Antibody Fv designs against ThiS

The target was the thiamine biosynthesis protein ThiS from Methanobacterium: MEMKINIKGQETKDLKINSSSVKDVLQELDINSTEVVVKKDGIIIHEDHILNNEDEITVIKVVFGG

The starting design was an antibody Fv: VH: QVQLVQSGAEVKKPGASVKVSCKASGYSFLIFAISWVRQAPGQGLEWMGWIDTSSGDTNYAQKLQGRVTMTTDTSTSTAYMELRSLRSDDTAVYYCARSFTFLILRFSLWGRGTLVTVSS VL: DIQMTQSPSSVSASVGDRVTITCRASQGIYNALAWYQQKPGKAPKLLIYAASHLKSGVPSRFSGSGSGTDFTLTISSLQPEDFATYYCQQYLTDPATFGGGTKVEIK

Co-folded model of the target and the binder:
């Protein structure tokens, strides 16, 4: 699957990946879904959301606790 | 194989420079940031800085500002760290380490380390 | 910069012991805390991130807890392969900073 990823505050990057769920895509990127919020088309999407070829997601760092 | 392969050990005199390489393989080099972390013999870990492999932007530890340069060669998926004006207290093992972004600086993948010895 | 203070600096323990290591941040870091294991001559290995999340493949005898300024790494039943030095590290802000380490030794 070929898609685009934008980490807020950075340039959009091309990603070639074998996973399709948001959770699995994040795991291939060494991110736990509890550390980020993922948006597609301006809408927050759940980690179980299935991504398709040519999709673009935005990843936003979050923290909690303290 | 997902790995970071570092150049070999170096022996330097005070005042010299060293340039350590870190070749990435098995993953998309431009997606991840590279940090350099050093460890003096018998001591803890000291973060030296990061490089964003896609933009070339860097951020260096204040202690090393002016003496360190981090670069990449995207055609060979290789990161470099150069430390100039070496002193004896720069003797350390130098690691490269990968994080997803420079905004989440935790390191799941490390090189094996490069020993740099600075002695007169 | 955020200073990370680890205690104790060393622990003598036997196989099967419960080992607890603490880490204190000089200011609140929420849950942006990682733990690493390092054996002599090897690179550090990430064990725990986000204070309490085990990295894939890390044994369940390892656990992390805490938030804000006070954090704990616990090994519930020490195994022979767990004799190593452990480091905490905050990743809330630049510069990334590490604790001074805790060496876990054979008693």
């Amino acid at each position: 699957m070929e898609m685009k990823i934008n980490i807020k505050g950075q340039e959009t990057k091309d990603l070639k990946i074998n996973s399709s769920s948001v959770k699995d895509v994040l795991q291939e990127l060494d991110i736990n879904s509890t550390e980020v919020v993922v948006k597609k088309d301006g809408i927050i999407i759940h980690e179980d959301h299935i991504l398709n070829n040519e999709d673009e997601i935005t990843v936003i760092k979050v923290v909690f606790g303290g | 194989q997902v790995q970071l392969v570092q150049s070999g050990a170096e022996v330097k005199k005070p005042g010299a420079s060293v340039k350590v390489s870190c070749k990435a393989s098995g993953y998309s080099f431009l997606i991840f940031a590279i940090s350099w972390v050093r460890q003096a013999p018998g001591q803890g870990l000291e973060w030296m800085g990061w490089i964003d492999t896609s933009s070339g932007d860097t951020n260096y530890a204040q202690k090393l500002q002016g003496r360190v340069t981090m670069t990449t060669d995207t055609s060979t998926s290789t990161a470099y760290m150069e430390l100039r004006s070496l002193r004896s207290d720069d003797t350390a093992v130098y690691y490269c380490a990968r994080s997803f972004t420079f905004l989440i600086l935790r390191f799941s993948l490390w090189g094996r380390g490069t020993l740099v010895t600075v002695s007169s | 910069d955020i200073q990370m203070t680890q205690s104790p600096s060393s622990v003598s323990a036997s196989v099967g012991d419960r080992v607890t290591i603490t880490c204190r941040a000089s200011q609140g870091i929420y849950n942006a805390l990682a733990w690493y294991q390092q054996k002599p001559g090897k690179a550090p290995k990430l064990l725990i991130y986000a204070a309490s999340h085990l990295k894939s493949g890390v044994p369940s005898r390892f656990s992390g807890s805490g938030s804000g300024t006070d954090f704990t790494l616990t090994i519930s039943s020490l195994q022979p392969e767990d004799f190593a030095t452990y480091y905490c590290q905050q990743y809330l802000t630049d510069p990334a900073t590490f604790g001074g380490g805790t060496k876990v030794e054979i008693k």

The site ran from target I7, Q10, K13 and L15, across the nonpolar L29 and I31 and the polar D30, N32 and E35, to K61 and the tail around F64. Binder residues are marked heavy or light, and each chain is numbered sequentially. All structures and binding outcomes here were computed, and none was measured.

Trial 1 was heavy F100W + light L92D. Heavy F100, in CDR-H3, lay against target I7, L29 and I31, and light L92 had a backbone hydrogen bond with target K61. Predicted binding was essentially unchanged. The tryptophan kept the same partners and bonded to the target L29 backbone, suggesting room for a larger ring, while the aspartate only grazed target K61.

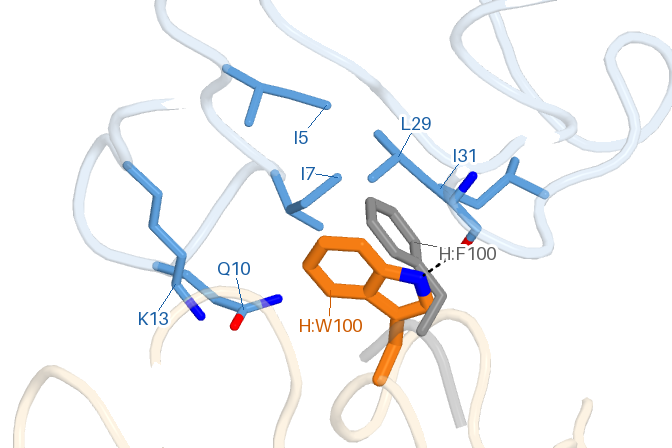
Heavy F100W near target I7, L29 and I31, with the old side chain gray, the new one orange and target residues blue. Throughout, dashed lines are the polar contacts of just the one model drawn; only those that persist from model to model count as bonds in the text.

Trial 2 was heavy S55G + heavy R98F. The serine in CDR-H2 had brushed target E11, and the arginine in CDR-H3 had brushed target D30. The variant came out behind in the prediction and had no reliable pose. Losing a positive charge near D30 may have mattered, but such faint contacts explain little.

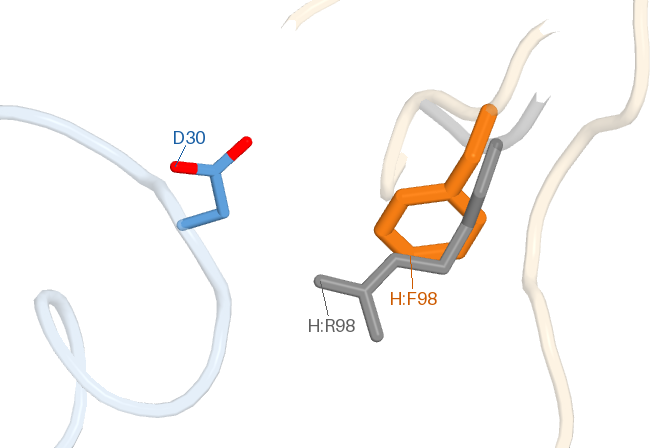
Heavy R98F near target D30.

Trial 3 was heavy R106G + light Y30W. Heavy R106 formed a salt bridge with target E35 and a hydrogen bond to the target D30 backbone, while light Y30, in CDR-L1, rested on target V63, F64 and G65. Predicted binding was sharply reduced, and the complex could not be placed with confidence. Glycine can make neither side-chain bond and may have loosened the loop, though the bulkier tryptophan could also have contributed.

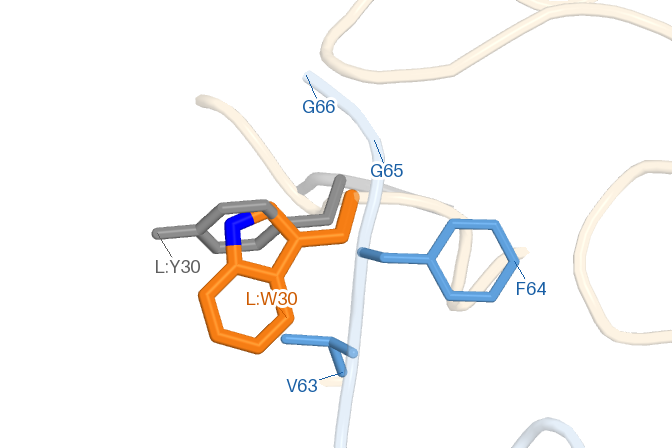
Light Y30W near target V63 to G66, with the two designs superimposed.

Trial 4 was heavy T101P + heavy R106H, both in CDR-H3. The threonine touched target I7 and Q10, and the arginine held target D30 and E35. Predicted binding improved, and this became the best design so far. The proline retained Q10, and the histidine hydrogen-bonded to target N32 and E35. Heavy R98 gained a salt bridge with target D30, and the backbone bond to target K61 moved from heavy L103 to heavy I104. Proline may have stiffened the loop while histidine preserved a polar partner for E35.

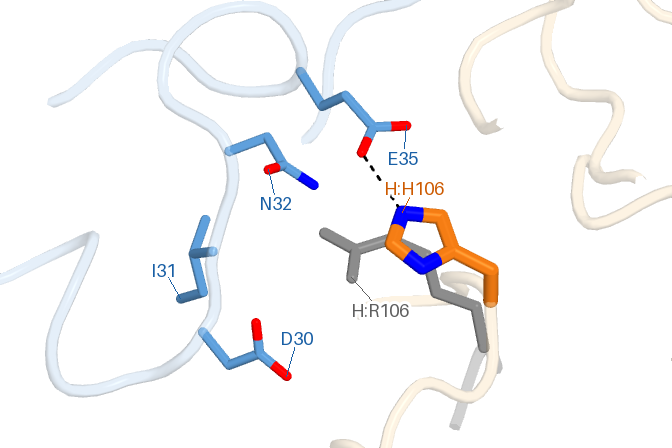
Heavy R106H near target D30, N32 and E35.

Trial 5 was heavy L103F + light Y49Q. The leucine contacted target I7 and K61, and the framework tyrosine lay over target N32 and E35, bonding to N32. The pair was predicted to be damaging. The phenylalanine additionally reached target V36 and I60, and the glutamine bonded to E35. However, heavy P101 left target Q10, heavy I104 lost its K61 bond and heavy H106 lost its N32 bond, so a disturbed loop may have offset the extra packing.

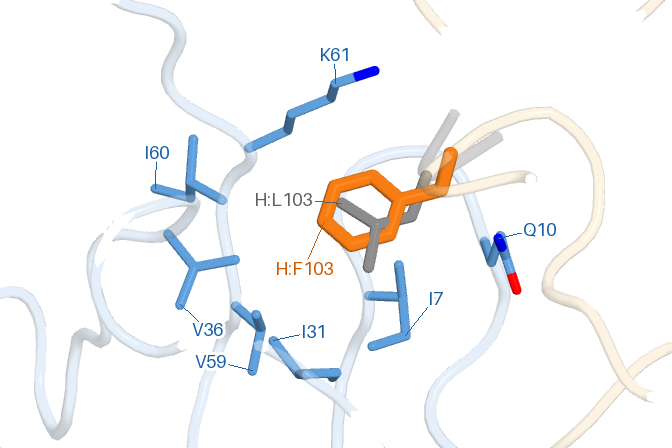
Heavy L103F near target I7, V36, I60 and K61.

Trial 6 was heavy I31V + heavy H106R. Heavy I31, in CDR-H1, sat against target K13 and L15 with a backbone bond to K13, and the histidine bonded to target N32 and E35. This variant was expected to be a much weaker binder, and its pose was uncertain. The contacts do not explain so large a drop from a small trim and a return to the starting arginine.

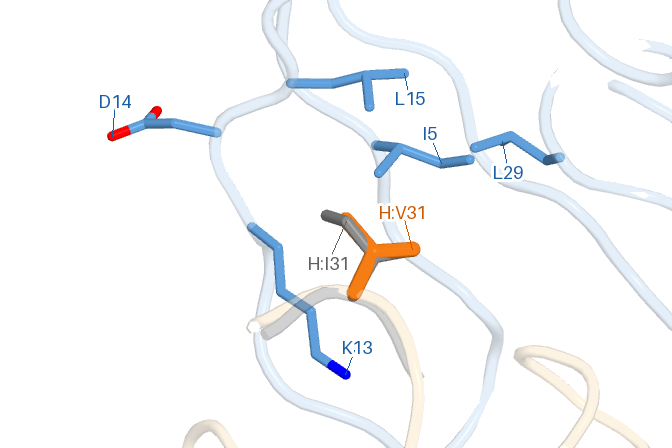
Heavy I31V near target K13 and L15.

Trial 7 was heavy I104T + heavy L105V. In CDR-H3, the isoleucine's backbone bonded to target K61, and the leucine leaned on target E35. Predicted binding was reduced. The threonine lost the K61 bond and only skimmed E35, and the valine made no lasting contact. These smaller side chains probably supported the loop less well.

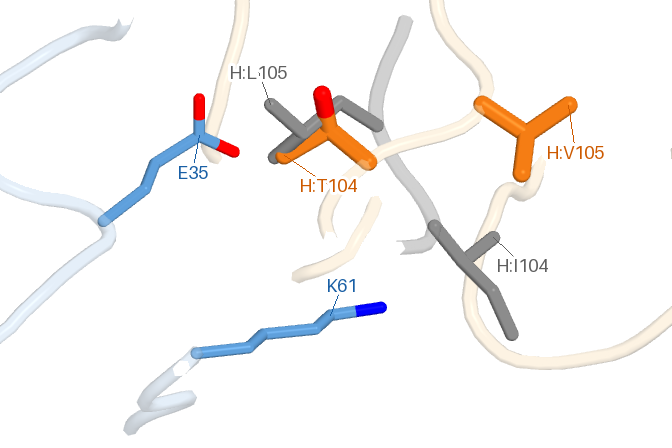
Heavy I104T + heavy L105V near target E35 and K61.

Trial 8 was heavy P101V + light N31D. The proline touched target Q10, and the asparagine, in CDR-L1, rested on target F64 and bonded to its backbone. The result came out behind in the prediction. Both new residues kept those contacts, but the K61 bond slipped back to heavy L103, and heavy H106 let go of target N32. Removing the proline may have relaxed the loop, although the added negative charge cannot be excluded.

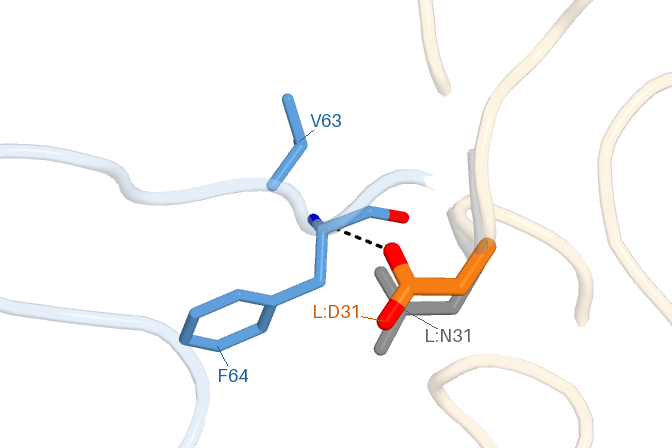
Light N31D near target V63 and F64.

Trial 9 was heavy I31D + heavy F102V. The isoleucine lay on target K13 and L15, and the phenylalanine, in CDR-H3, on target G9 and Q10. The edits were predicted to be severely damaging, leaving no dependable pose. Aspartate might pair with a lysine but is a poor neighbor for L15, and valine offers much less surface than a ring. Either could have been responsible.

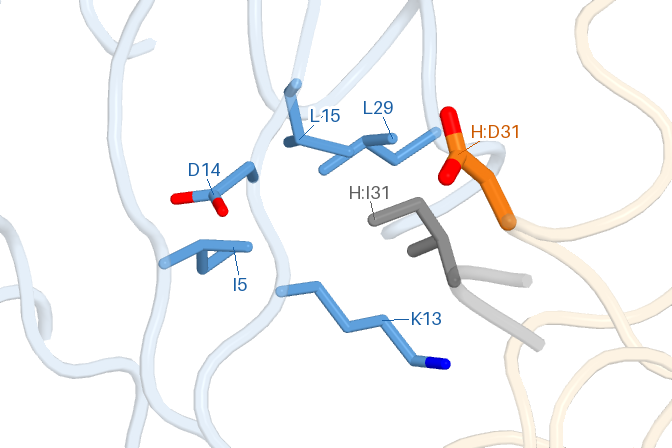
Heavy I31D near target K13 and L15.

Trial 10 was heavy H106R + light N31I. The histidine bonded to target N32 and E35, and the asparagine held target F64. A weaker binder was expected from this pair. The arginine recovered its starting bonds to target D30 and E35, but the isoleucine left F64 and scarcely reached target T34. Heavy I104 again lost its K61 bond. Those losses may have outweighed the salt bridge.

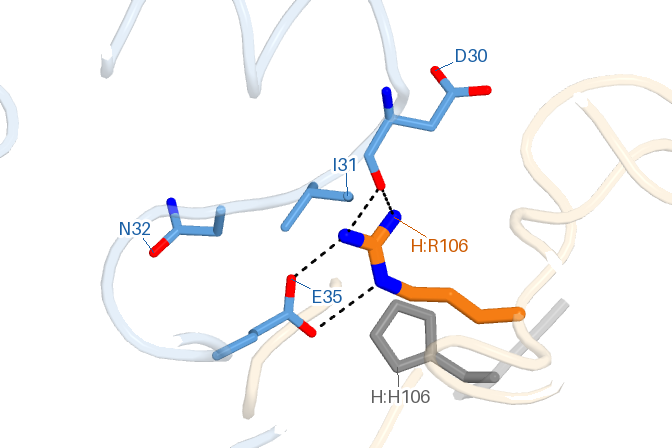
Heavy H106R near target D30, N32 and E35.

Trial 11 was heavy F100I + light Y49I. The phenylalanine covered target I7, L29 and I31, and the tyrosine covered target N32 and E35. The prediction showed about the same binding. Heavy I100 touched only target I31 and light I49 only target N32, which gained a bond from light H53. Nonpolar bulk without a ring apparently sufficed, though the contacts do not show why so little was lost.

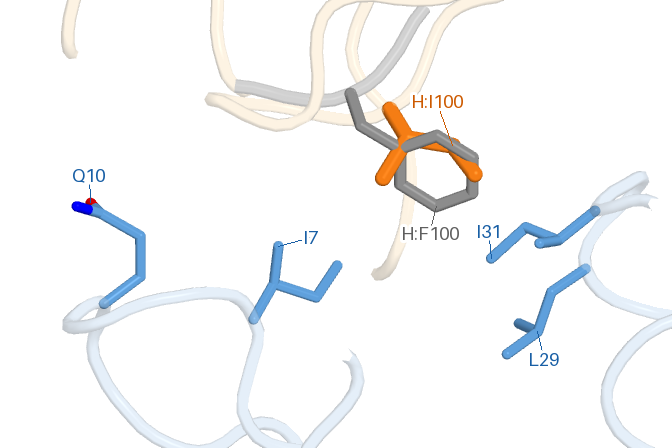
Heavy F100I near target I7, L29 and I31.

Trial 12 was heavy L103F + heavy H106R. The leucine touched target I7 and K61, and the histidine bonded to target N32 and E35. Together they came out ahead in the prediction and were carried forward. The pose shifted, setting the phenylalanine against target E35 and K61, with the arginine bonded to target D30 and E35. Heavy S28 reached target L15 and K16, heavy F102 left target G9 and Q10, and heavy D52 lost its salt bridge with target K13. Both edits had fared poorly with other partners, so the gain probably depended on their combination in this pose.

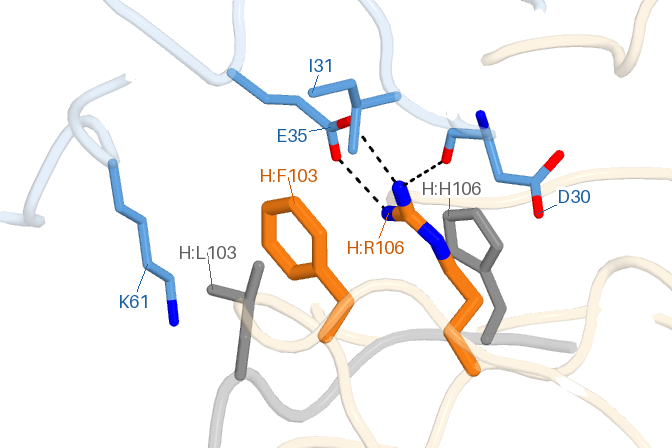
Heavy L103F + heavy H106R near target D30, E35 and K61, with the two designs superimposed.

Trial 13 was light Y30R + light Y49V. Light Y30 now had no persistent contact, while light Y49 still lay over target N32 and E35. The pair was predicted to be tolerated, without displacing the best design so far. The arginine grazed target F64 and G65, and the valine lost touch with the target. Neither tyrosine seemed essential in this pose.

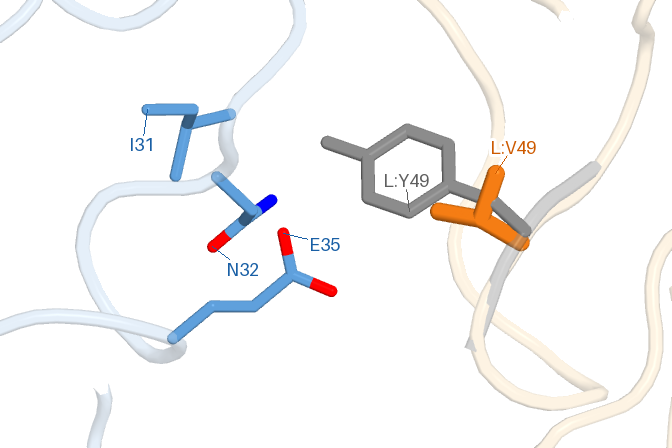
Light Y49V near target N32 and E35.

Trial 14 was heavy I31V + heavy F102L. The isoleucine now touched only target K13, and the phenylalanine sat among target I7, V36, V59, I60 and K61. Predicted binding was improved, and both edits were kept. The valine retained K13, and the leucine retained I7, V59 and K61, including a backbone bond to K61. Heavy F100 gained target I5, heavy F103 gained target V36, and heavy D52 bonded to target Q10. The smaller side chains may have let their neighbors settle closer. Unlike in trial 6, the valine replaced a residue that no longer contacted L15.

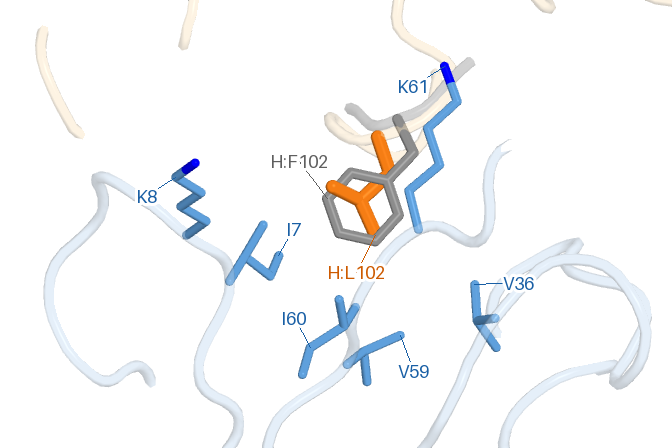
Heavy F102L near target I7, V36, V59 and K61.

Trial 15 was heavy R98W + light Y91H. The arginine formed a salt bridge with target D30, and the tyrosine, in CDR-L3, just reached target E35. The variant fell far behind in the prediction, with no trustworthy pose. As in trial 2, an aromatic residue had replaced the charge facing D30. This was the likelier cause, though neither trial changed it alone.

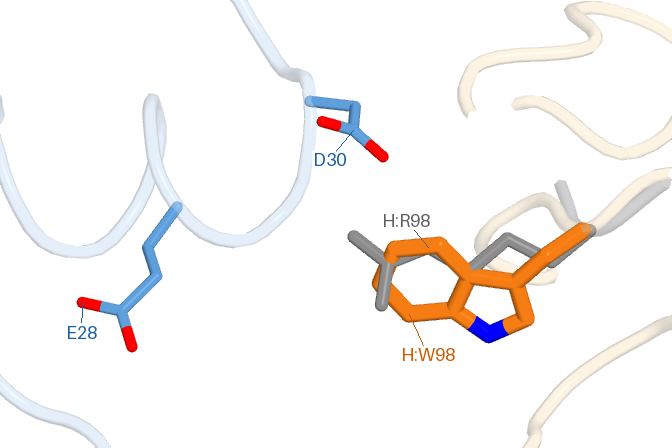
Heavy R98W near target E28 and D30, with the two designs superimposed.

Trial 16 was heavy F100S + light Y30F. The phenylalanine spanned target I5, I7, L29 and I31, and the tyrosine rested on target G65 and G66. Predicted binding dropped. The serine touched only target D30, light F30 moved onto target F64, and heavy L102 lost target I7. Since variants with tryptophan or isoleucine at heavy 100 had held their ground, serine was probably too small and polar for this patch.

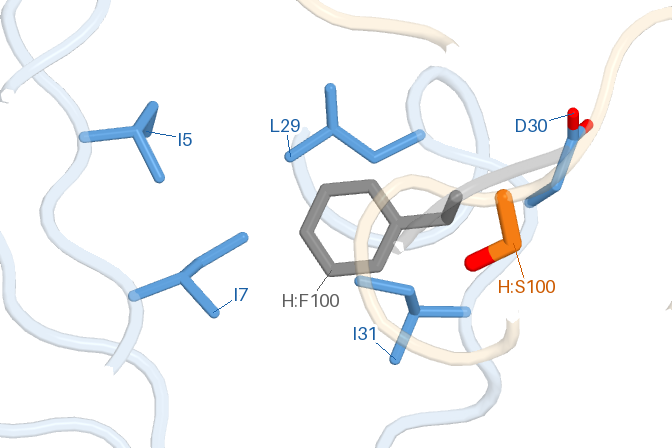
Heavy F100S near target I5, I7, L29, D30 and I31.

The best design overall came from trial 14. It differed from the start by heavy I31V + heavy T101P + heavy F102L + heavy L103F, had a confidently modelled interface, and was expected to be a much stronger binder: VH: QVQLVQSGAEVKKPGASVKVSCKASGYSFLVFAISWVRQAPGQGLEWMGWIDTSSGDTNYAQKLQGRVTMTTDTSTSTAYMELRSLRSDDTAVYYCARSFPLFILRFSLWGRGTLVTVSS VL: DIQMTQSPSSVSASVGDRVTITCRASQGIYNALAWYQQKPGKAPKLLIYAASHLKSGVPSRFSGSGSGTDFTLTISSLQPEDFATYYCQQYLTDPATFGGGTKVEIK

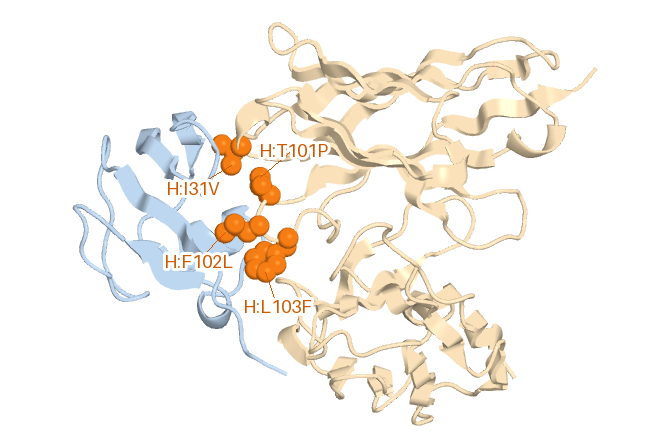
The final complex, with the target pale blue, the binder pale orange and the side chains that differ from the start as orange spheres.

For this target, the predictions favored a CDR-H3 with a nonpolar middle and charged flanks, although edits always came in pairs and single contributions remain inferred. They favored a sizeable hydrophobic residue at heavy 100 over target I5, I7, L29 and I31, followed by proline at 101, leucine at 102 and phenylalanine at 103, reaching target V36, V59 and K61. Arginine at heavy 98 suited target D30, and heavy 106 did best as arginine or histidine facing target E35, depending on its neighbors. Heavy 31 stayed nonpolar beside target K13, while light 30 and 49 appeared more permissive. The predictions argued against aromatics at heavy 98, serine at heavy 100, glycine at heavy 106, aspartate at heavy 31 and shrinking heavy 104 and 105 together.